# Tuning a minibinder against BrxF

The surface this binder covered on BrxF, a BREX-3 system P-loop-containing protein from Kroppenstedtia, was a stretch of helix with neighbouring loops and strands, where leucines lay among charged and polar side chains. The 94-residue minibinder met it mainly through its first two helices. Nothing was tested at the bench, so every structure and every effect on binding is a model's prediction.

Target sequence: MNSLLVQLGEKMDQVRSQRHRLIFLVHTEEKKQSLTELLKQLDAVHMNLSLLLSERLKEHPLNKRPLKVGRMVSEIVHQTESETLCFDRIELVFHPDLQQDPLRLFENVSGNKTILVCWPGEYDGSALSYAQPGHPEYIKVPFPQAFVLQI

Starting binder: MKKEKKIAFDALIILAKDFRYFLKKSDDKEEAKEFYEIFKKSILEFKSKFPFDEKEKKILKKEIEKLASYVSKKFKNSLPFSLSEIFYNFIEIN

Computed backbone of the complex, before any changes:
Amino acid sequence: MNSLLVQLGEKMDQVRSQRHRLIFLVHTEEKKQSLTELLKQLDAVHMNLSLLLSERLKEHPLNKRPLKVGRMVSEIVHQTESETLCFDRIELVFHPDLQQDPLRLFENVSGNKTILVCWPGEYDGSALSYAQPGHPEYIKVPFPQAFVLQI
Amino acid sequence: MKKEKKIAFDALIILAKDFRYFLKKSDDKEEAKEFYEIFKKSILEFKSKFPFDEKEKKILKKEIEKLASYVSKKFKNSLPFSLSEIFYNFIEIN
Repeated sequence: MNSLLVQLGEKMDQVRSQRHRLIFLVHTEEKKQSLTELLKQLDAVHMNLSLLLSERLKEHPLNKRPLKVGRMVSEIVHQTESETLCFDRIELVFHPDLQQDPLRLFENVSGNKTILVCWPGEYDGSALSYAQPGHPEYIKVPFPQAFVLQI
Repeated sequence: MKKEKKIAFDALIILAKDFRYFLKKSDDKEEAKEFYEIFKKSILEFKSKFPFDEKEKKILKKEIEKLASYVSKKFKNSLPFSLSEIFYNFIEIN
């Protein structure tokens, strides 16, 4: 049995009692194939968020997009019948033009379903981060280690 | 309608920029092909409602050339699709 699969199962059990049933799967691009194989072993709906958002956002002018992303993600979650969803390839959420707070975005949709998020940045033991300070995509946000799995 | 066409055309340009942004982030050829199909579908949907005028063709050609340059650099022409074929098969000939 894959050690990561056991650890993920334990975190998924623990997260059920949380207000936000949210787990981040932190990975590098080199580990992406390993993450994909891990996710195939889960009873979860695997979704490419950048593709899903790009297809929906094309209907909206650029200046209106920041107001639409949260509702679009919420609609995706509510329309999916599974109790567990996995959002993969989330990088579009970091686009400066969308003006999103990625943590708040996923927290807002994780109240009634378990949300797994493939995080293409880093986790330093206390905070999730993406990109570098000074880069327009940069973010660093505190998040509890108990609900982070390093791939 | 002139406004409706402009909104739809601007959406194609934004999608091309989103595709380029996606290609900067992903090394996965299968994901790139999935985005390509969204882009192609959107071009065909536009064409089903509106002819491309010469200004629109020129703008799209530039955006597609930027995408093609990125694809060629990142994947060395190993993808099972051609961005130049979209332009010449579906945009140029109306």

Each trial was compared with the parent sequence, meaning the best design up to that point. BrxF residues are marked as the target's, and all others belong to the binder.

## Trial 1: I14→V/K24→E/D27→N/D53→T

Introducing I14→V/K24→E/D27→N/D53→T was predicted to raise binding. In helix 1, valine 14 rested on target L62 as isoleucine had, while positions 24 and 53 had no lasting contact before or after. In the loop, N27 kept the backbone hydrogen bond to target E29 and now packed against it, without aspartate's negative charge. Relief of that repulsion is a plausible cause, though it was not tested alone. All four mutations were carried forward.

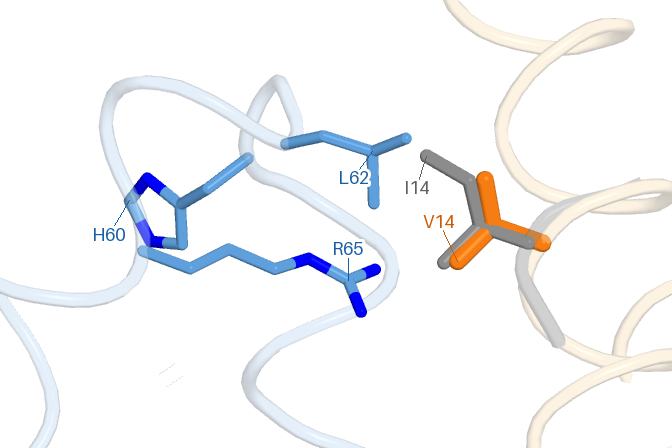
I14→V near target H60, L62 and R65, with the old side chain in gray, the new one in orange and target residues in blue. In every panel, a dashed line is a polar contact in that particular model; the discussion ignores those that don't recur across predictions.

## Trial 2: A11→G/D18→N/Y21→F

When A11→G/D18→N/Y21→F went into helix 1, predicted affinity rose sharply. A11 had leaned on target K58, whereas glycine only grazed target K58 and R65. N18 gave up a salt bridge to target R65 for faint contact with target S54 and L92. F21 lost tyrosine's hydrogen bonds to target E137 and the target E91 backbone, but its ring stayed among target E91, L92, H95 and E137.

Elsewhere, I7 gained packing with target P61, V14 with target R65 and S42 with target K58, while N27 lost its backbone hydrogen bond. The helix may have settled more snugly, outweighing the lost polar bonds, but no single mutation can take the credit. This became the parent sequence.

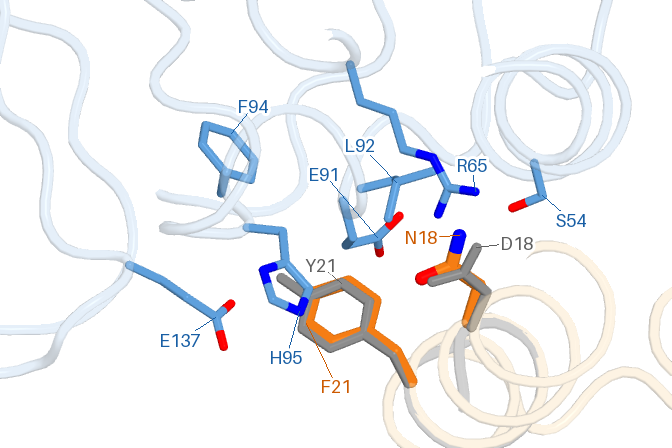
Y21→F and D18→N with target S54, R65, E91, L92, H95 and E137.

## Trial 3: F35→T

With F35→T, modelled binding suffered badly. The phenylalanine in helix 2 had covered target L51 and S54, and threonine scarcely reached the leucine. K25 also lost its hydrogen bonds to target R89 and Y130, and S26 its packing against target R89. The large ring probably both buried this patch and braced the neighbouring contacts, so its loss spread. F35 stayed.

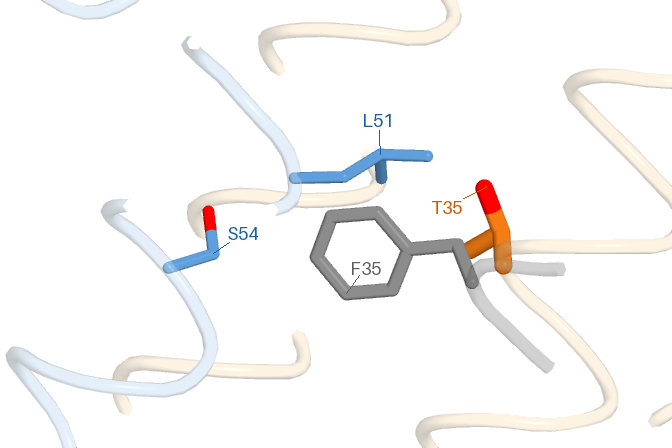
F35→T beside target L51 and S54.

## Trial 4: E31→D

The E31→D variant was predicted to be much less able to bind. The shorter acid in helix 2 still formed a salt bridge with target R89 and no longer sat near the like charge of target D88. S26 gained a hydrogen bond to target R89, while the K25 backbone lost its own. Shorter reach may have repositioned the arginine, but these contacts hardly explain so large a drop.

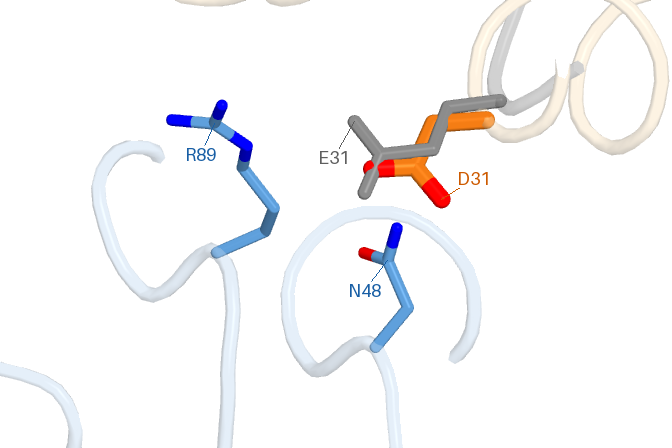
E31→D with target N48 and R89.

## Trial 5: G11→D

Introducing G11→D was predicted to lower binding severely. Glycine had lain just within reach of target K58 and R65, and with aspartate there the binder could not be placed reliably. An acid might seem suited to those basic neighbours, but helix 1 probably passed too close to leave it room.

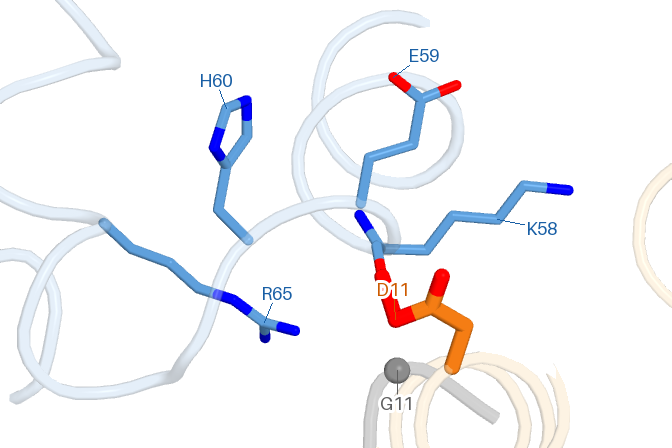
G11→D with target K58, E59, H60 and R65.

## Trial 6: V14→Y

When V14→Y was put into the binder, computed affinity rose. Valine had touched target L62 and R65, while tyrosine lay against target L57, K58 and R65. An aromatic ring can cover both a leucine and the hydrocarbon stems of lysine and arginine, which likely explains the gain. L15 also picked up target K58, and N18 packed against target S54 and hydrogen-bonded to it, although F22 left target S50. Y14 joined the parent sequence.

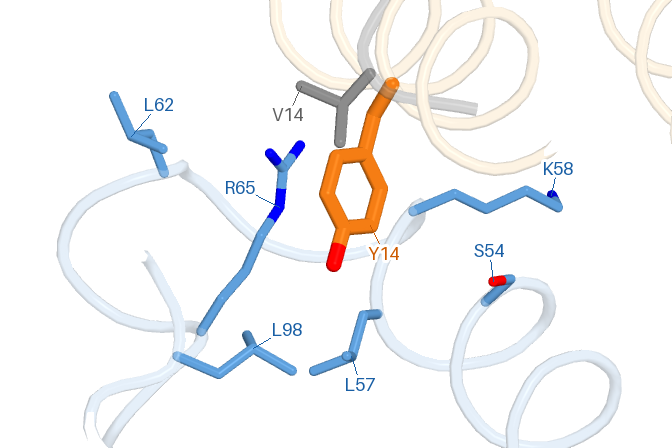
V14→Y among target S54, L57, K58, L62, R65 and L98.

## Trial 7: D10→E/K25→A/E31→I/I38→M

For D10→E/K25→A/E31→I/I38→M, predicted binding suffered heavily. K25 had made a salt bridge to target E137, a hydrogen bond to target Y130 and a backbone hydrogen bond to target R89. Alanine retained only the packing against target E91. I31 still touched target R89 but could not pair with its charge. Position 10 remained marginal, and M38 added contact with target S54. The lost charge pairs are the likeliest cause, though their shares cannot be separated.

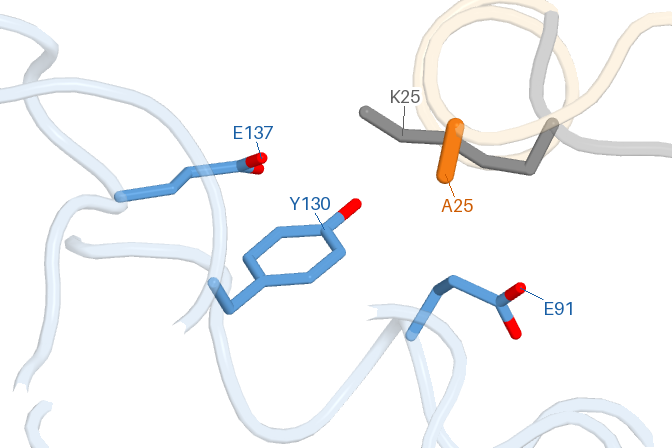
K25→A with target E91, Y130 and E137.

## Trial 8: I13→V/F22→Q/I38→L

The I13→V/F22→Q/I38→L variant was expected to bind about as well as the parent sequence. Position 13 stayed off the interface, and leucine 38 covered target L51 and E55 just as isoleucine had. Q22 only brushed target S50 and R89, where phenylalanine had packed against the arginine, suggesting that this ring contributed little. The mutations were not kept.

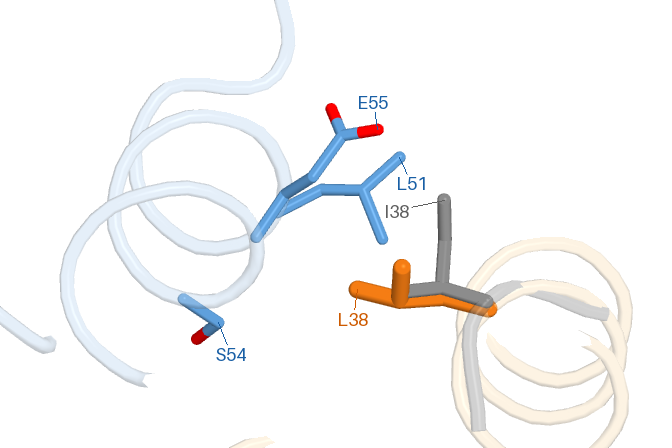
I38→L beside target L51, S54 and E55.

## Trial 9: L15→N/F22→L/E31→Y/F35→L

Introducing L15→N/F22→L/E31→Y/F35→L lowered predicted binding. N15 hydrogen-bonded to target S54, and L22 moved onto target S50, E91 and L92. However, Y31 packed against target L51 and R89 without the old salt bridge, L35 kept target L51 but not S54, and K25 lost its backbone bond to target R89. A new salt bridge from D28 to that arginine may have softened these losses without repaying them.

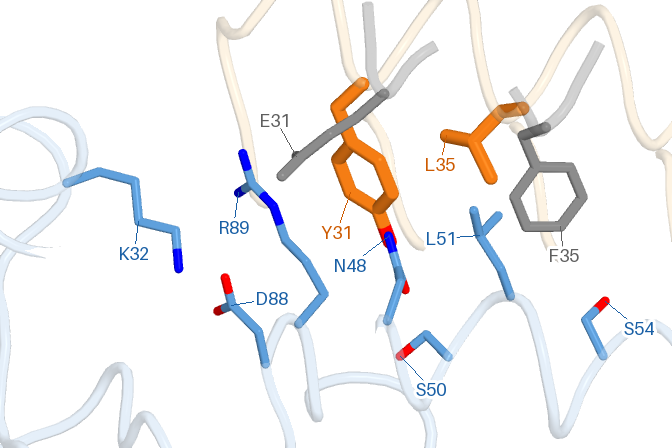
E31→Y and F35→L with target N48, S50, L51, S54, D88 and R89.

## Trial 10: I7→E/Y14→F/F22→H/I38→L

When I7→E/Y14→F/F22→H/I38→L went in, modelled affinity roughly held. F14 kept tyrosine's contacts with target L57, K58 and R65 and added target S54, suggesting that the ring mattered more than the hydroxyl. L38 also reached target S54, while E7 loosened from target P61 and H22 from target R89. Small gains and losses may have cancelled, and the parent sequence was unchanged.

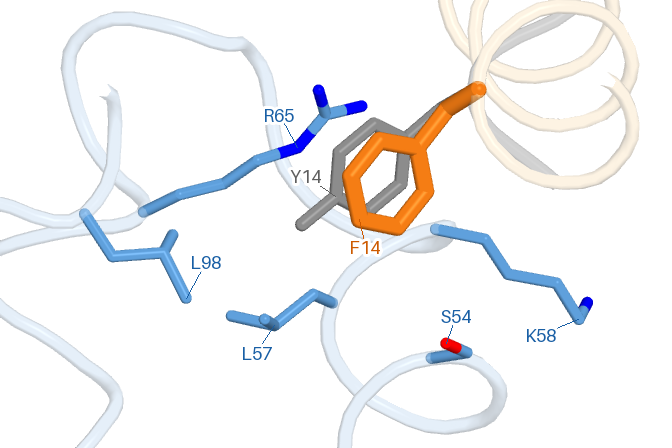
Y14→F among target S54, L57, K58, R65 and L98.

## Trial 11: L15→I/K25→M/I38→P/K41→Q

With L15→I/K25→M/I38→P/K41→Q, computed binding suffered greatly. I15 preserved leucine's contacts. Methionine, similar in size to lysine but uncharged, stayed against target E91 and lost the bonds to target R89, Y130 and E137. Target E55 lost both its packing with position 38 and its salt bridge with K41, and F21 slipped off target L92 and E137. Proline, lacking a backbone NH, could also have distorted helix 2, so several causes are plausible.

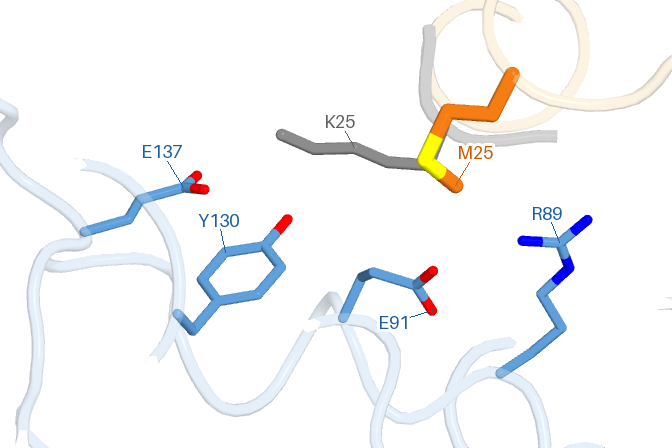
K25→M with target R89, E91, Y130 and E137.

## Trial 12: G11→S/E31→N/F35→L/E45→T

The G11→S/E31→N/F35→L/E45→T variant was predicted to be far less able to bind. No trustworthy complex emerged, so only the old contacts offer clues. The mutations removed the acids that paired E31 with target R89 and E45 with target K58, shrank the side chain over target L51, and added one at position 11. Any of these could have contributed.

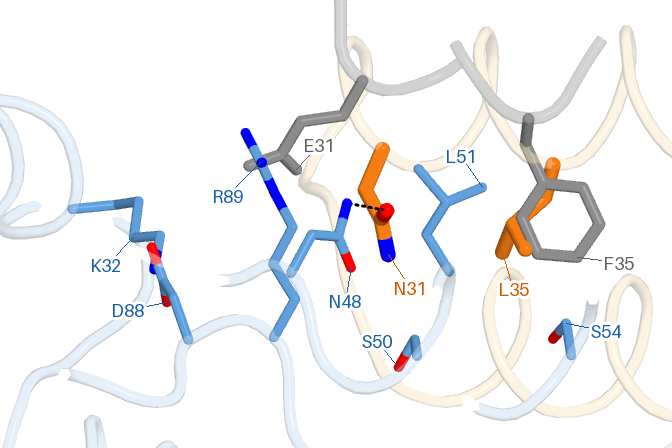
E31→N and F35→L with target N48, S50, L51, S54, D88 and R89.

## Trial 13: G11→A/Y14→I/E54→S

Introducing G11→A/Y14→I/E54→S was predicted to cut binding steeply, and left the docking uncertain. The binder's E54, in helix 3, had made no stable contact, which points toward helix 1. Alanine 11 and isoleucine 14 had both been accommodated in the starting design, so neither was forbidden outright. Here, restoring the methyl group near target K58 while removing the ring may have undone a closer fit.

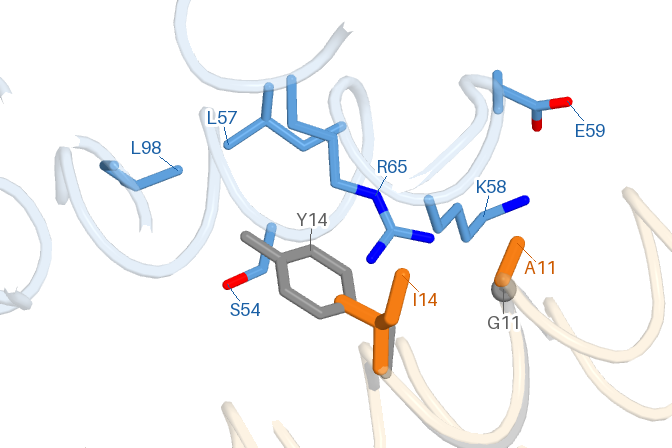
Y14→I and G11→A, laid onto the earlier design's pose, with target L57, K58, E59 and R65.

## Trial 14: Y14→H/L15→A/F21→W/I38→L

When Y14→H/L15→A/F21→W/I38→L was put in, predicted affinity fell a long way, and no dependable binding mode remained. L38 had appeared in variants that held their ground, making the others likelier culprits. Histidine offered a smaller, more polar ring, alanine removed bulk from target S54 and K58, and tryptophan may have overfilled the site around target L92 and H95.

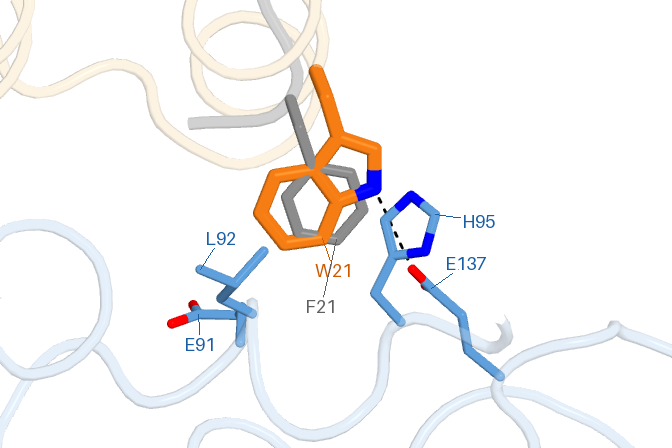
F21→W among target E91, L92, H95 and E137.

## Trial 15: G11→L/K25→H/I38→V

In the case of G11→L/K25→H/I38→V, modelled binding suffered severely, with the binder's position unresolved. Leucine probably crowded the approach to target K58 and R65. Histidine, shorter than lysine and mostly neutral, was unlikely to keep the salt bridge to target E137, and valine offered less surface to target L51 and E55.

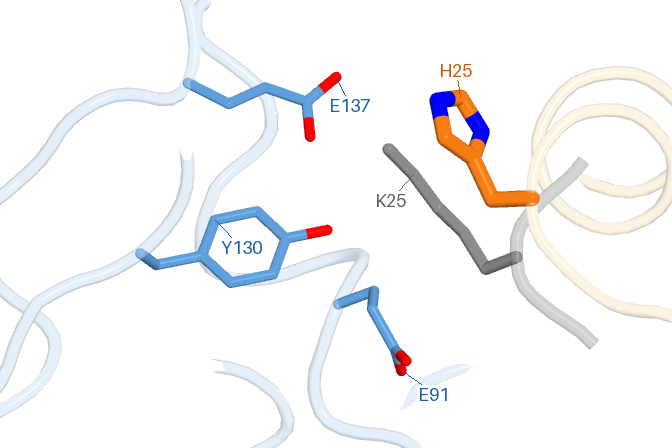
K25→H, laid onto the earlier design's pose, with target E91, Y130 and E137.

## Trial 16: Y14→F/L15→A/K25→V/E45→Q

The Y14→F/L15→A/K25→V/E45→Q variant was expected to bind much more weakly, and gave no convincing placement. F14 had been tolerated in trial 10. Suspicion therefore fell on trimming L15, which had lain against target S54 and K58, and on removing the charges that tied K25 to target E137 and E45 to target K58.

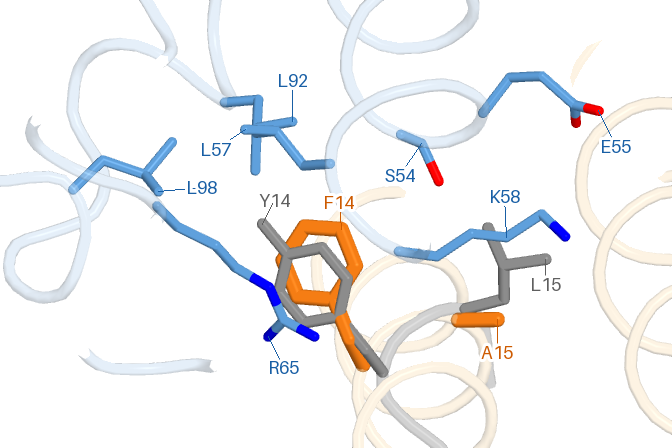
Y14→F and L15→A with target S54, E55, L57, K58 and R65.

## Trial 17: D10→N/F35→Y/S42→D

Introducing D10→N/F35→Y/S42→D greatly lowered predicted binding. The binder shifted, taking position 10 away from target R65, position 35 from target L51 and S54, and position 42 from target K58. I7, F21 and K25 lost contacts too. A hydroxyl forced into the F35 site could have caused the move, but the other mutations cannot be excluded.

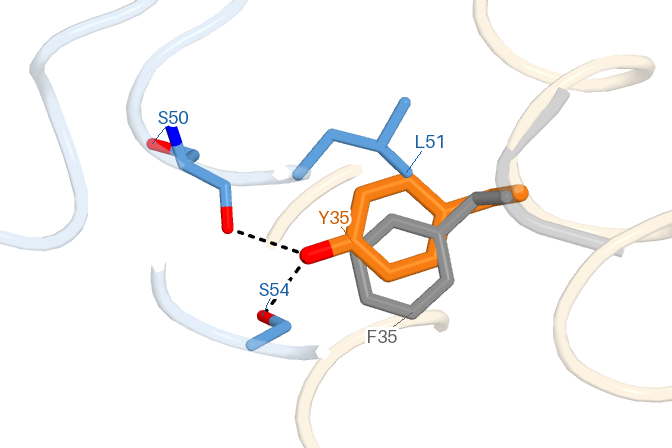
F35→Y beside target S50, L51 and S54.

## The final design and what BrxF wants

The best design came from trial 6 and carried A11→G/I14→Y/D18→N/Y21→F/K24→E/D27→N/D53→T relative to the start. It was predicted to bind far better than the starting binder, with a confidently modelled interface.

Final binder: MKKEKKIAFDGLIYLAKNFRFFLEKSNDKEEAKEFYEIFKKSILEFKSKFPFTEKEKKILKKEIEKLASYVSKKFKNSLPFSLSEIFYNFIEIN

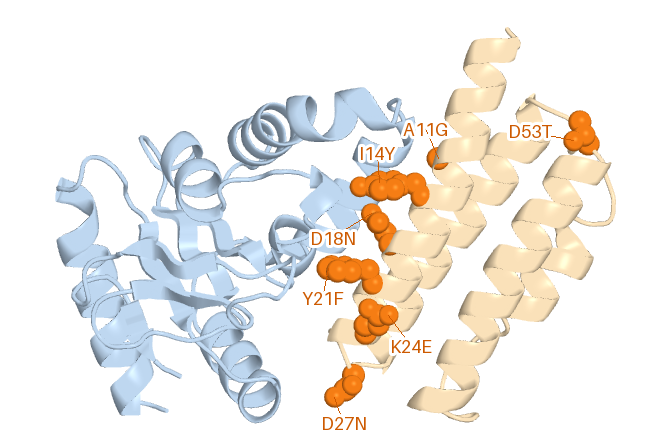
The whole final complex, with the target in pale blue, the binder in pale orange and side chains that differ from the start as orange spheres.

On helix 1, the predictions favor glycine at 11, tyrosine or probably phenylalanine at 14 against target L57, K58 and R65, and leucine at 15. They also favor N18 by target S54 and F21 by target L92 and H95, although these arrived together with G11. Lysine appears to suit position 25, reaching target Y130 and E137, but it was only ever replaced alongside other mutations.

On helix 2, they favor glutamate's full length at 31 for target R89, phenylalanine at 35 over target L51 and S54, and isoleucine or leucine at 38. K41 and E45 supply charge partners for target E55 and K58. Positions 7, 13 and 22 look more forgiving.

The clearest things to avoid are aspartate at 11 or 31 and threonine at 35, each predicted to be very costly alone. The combined mutations also argue against other side chains at 11, alanine at 15, loss of the charge at 25, and proline within helix 2.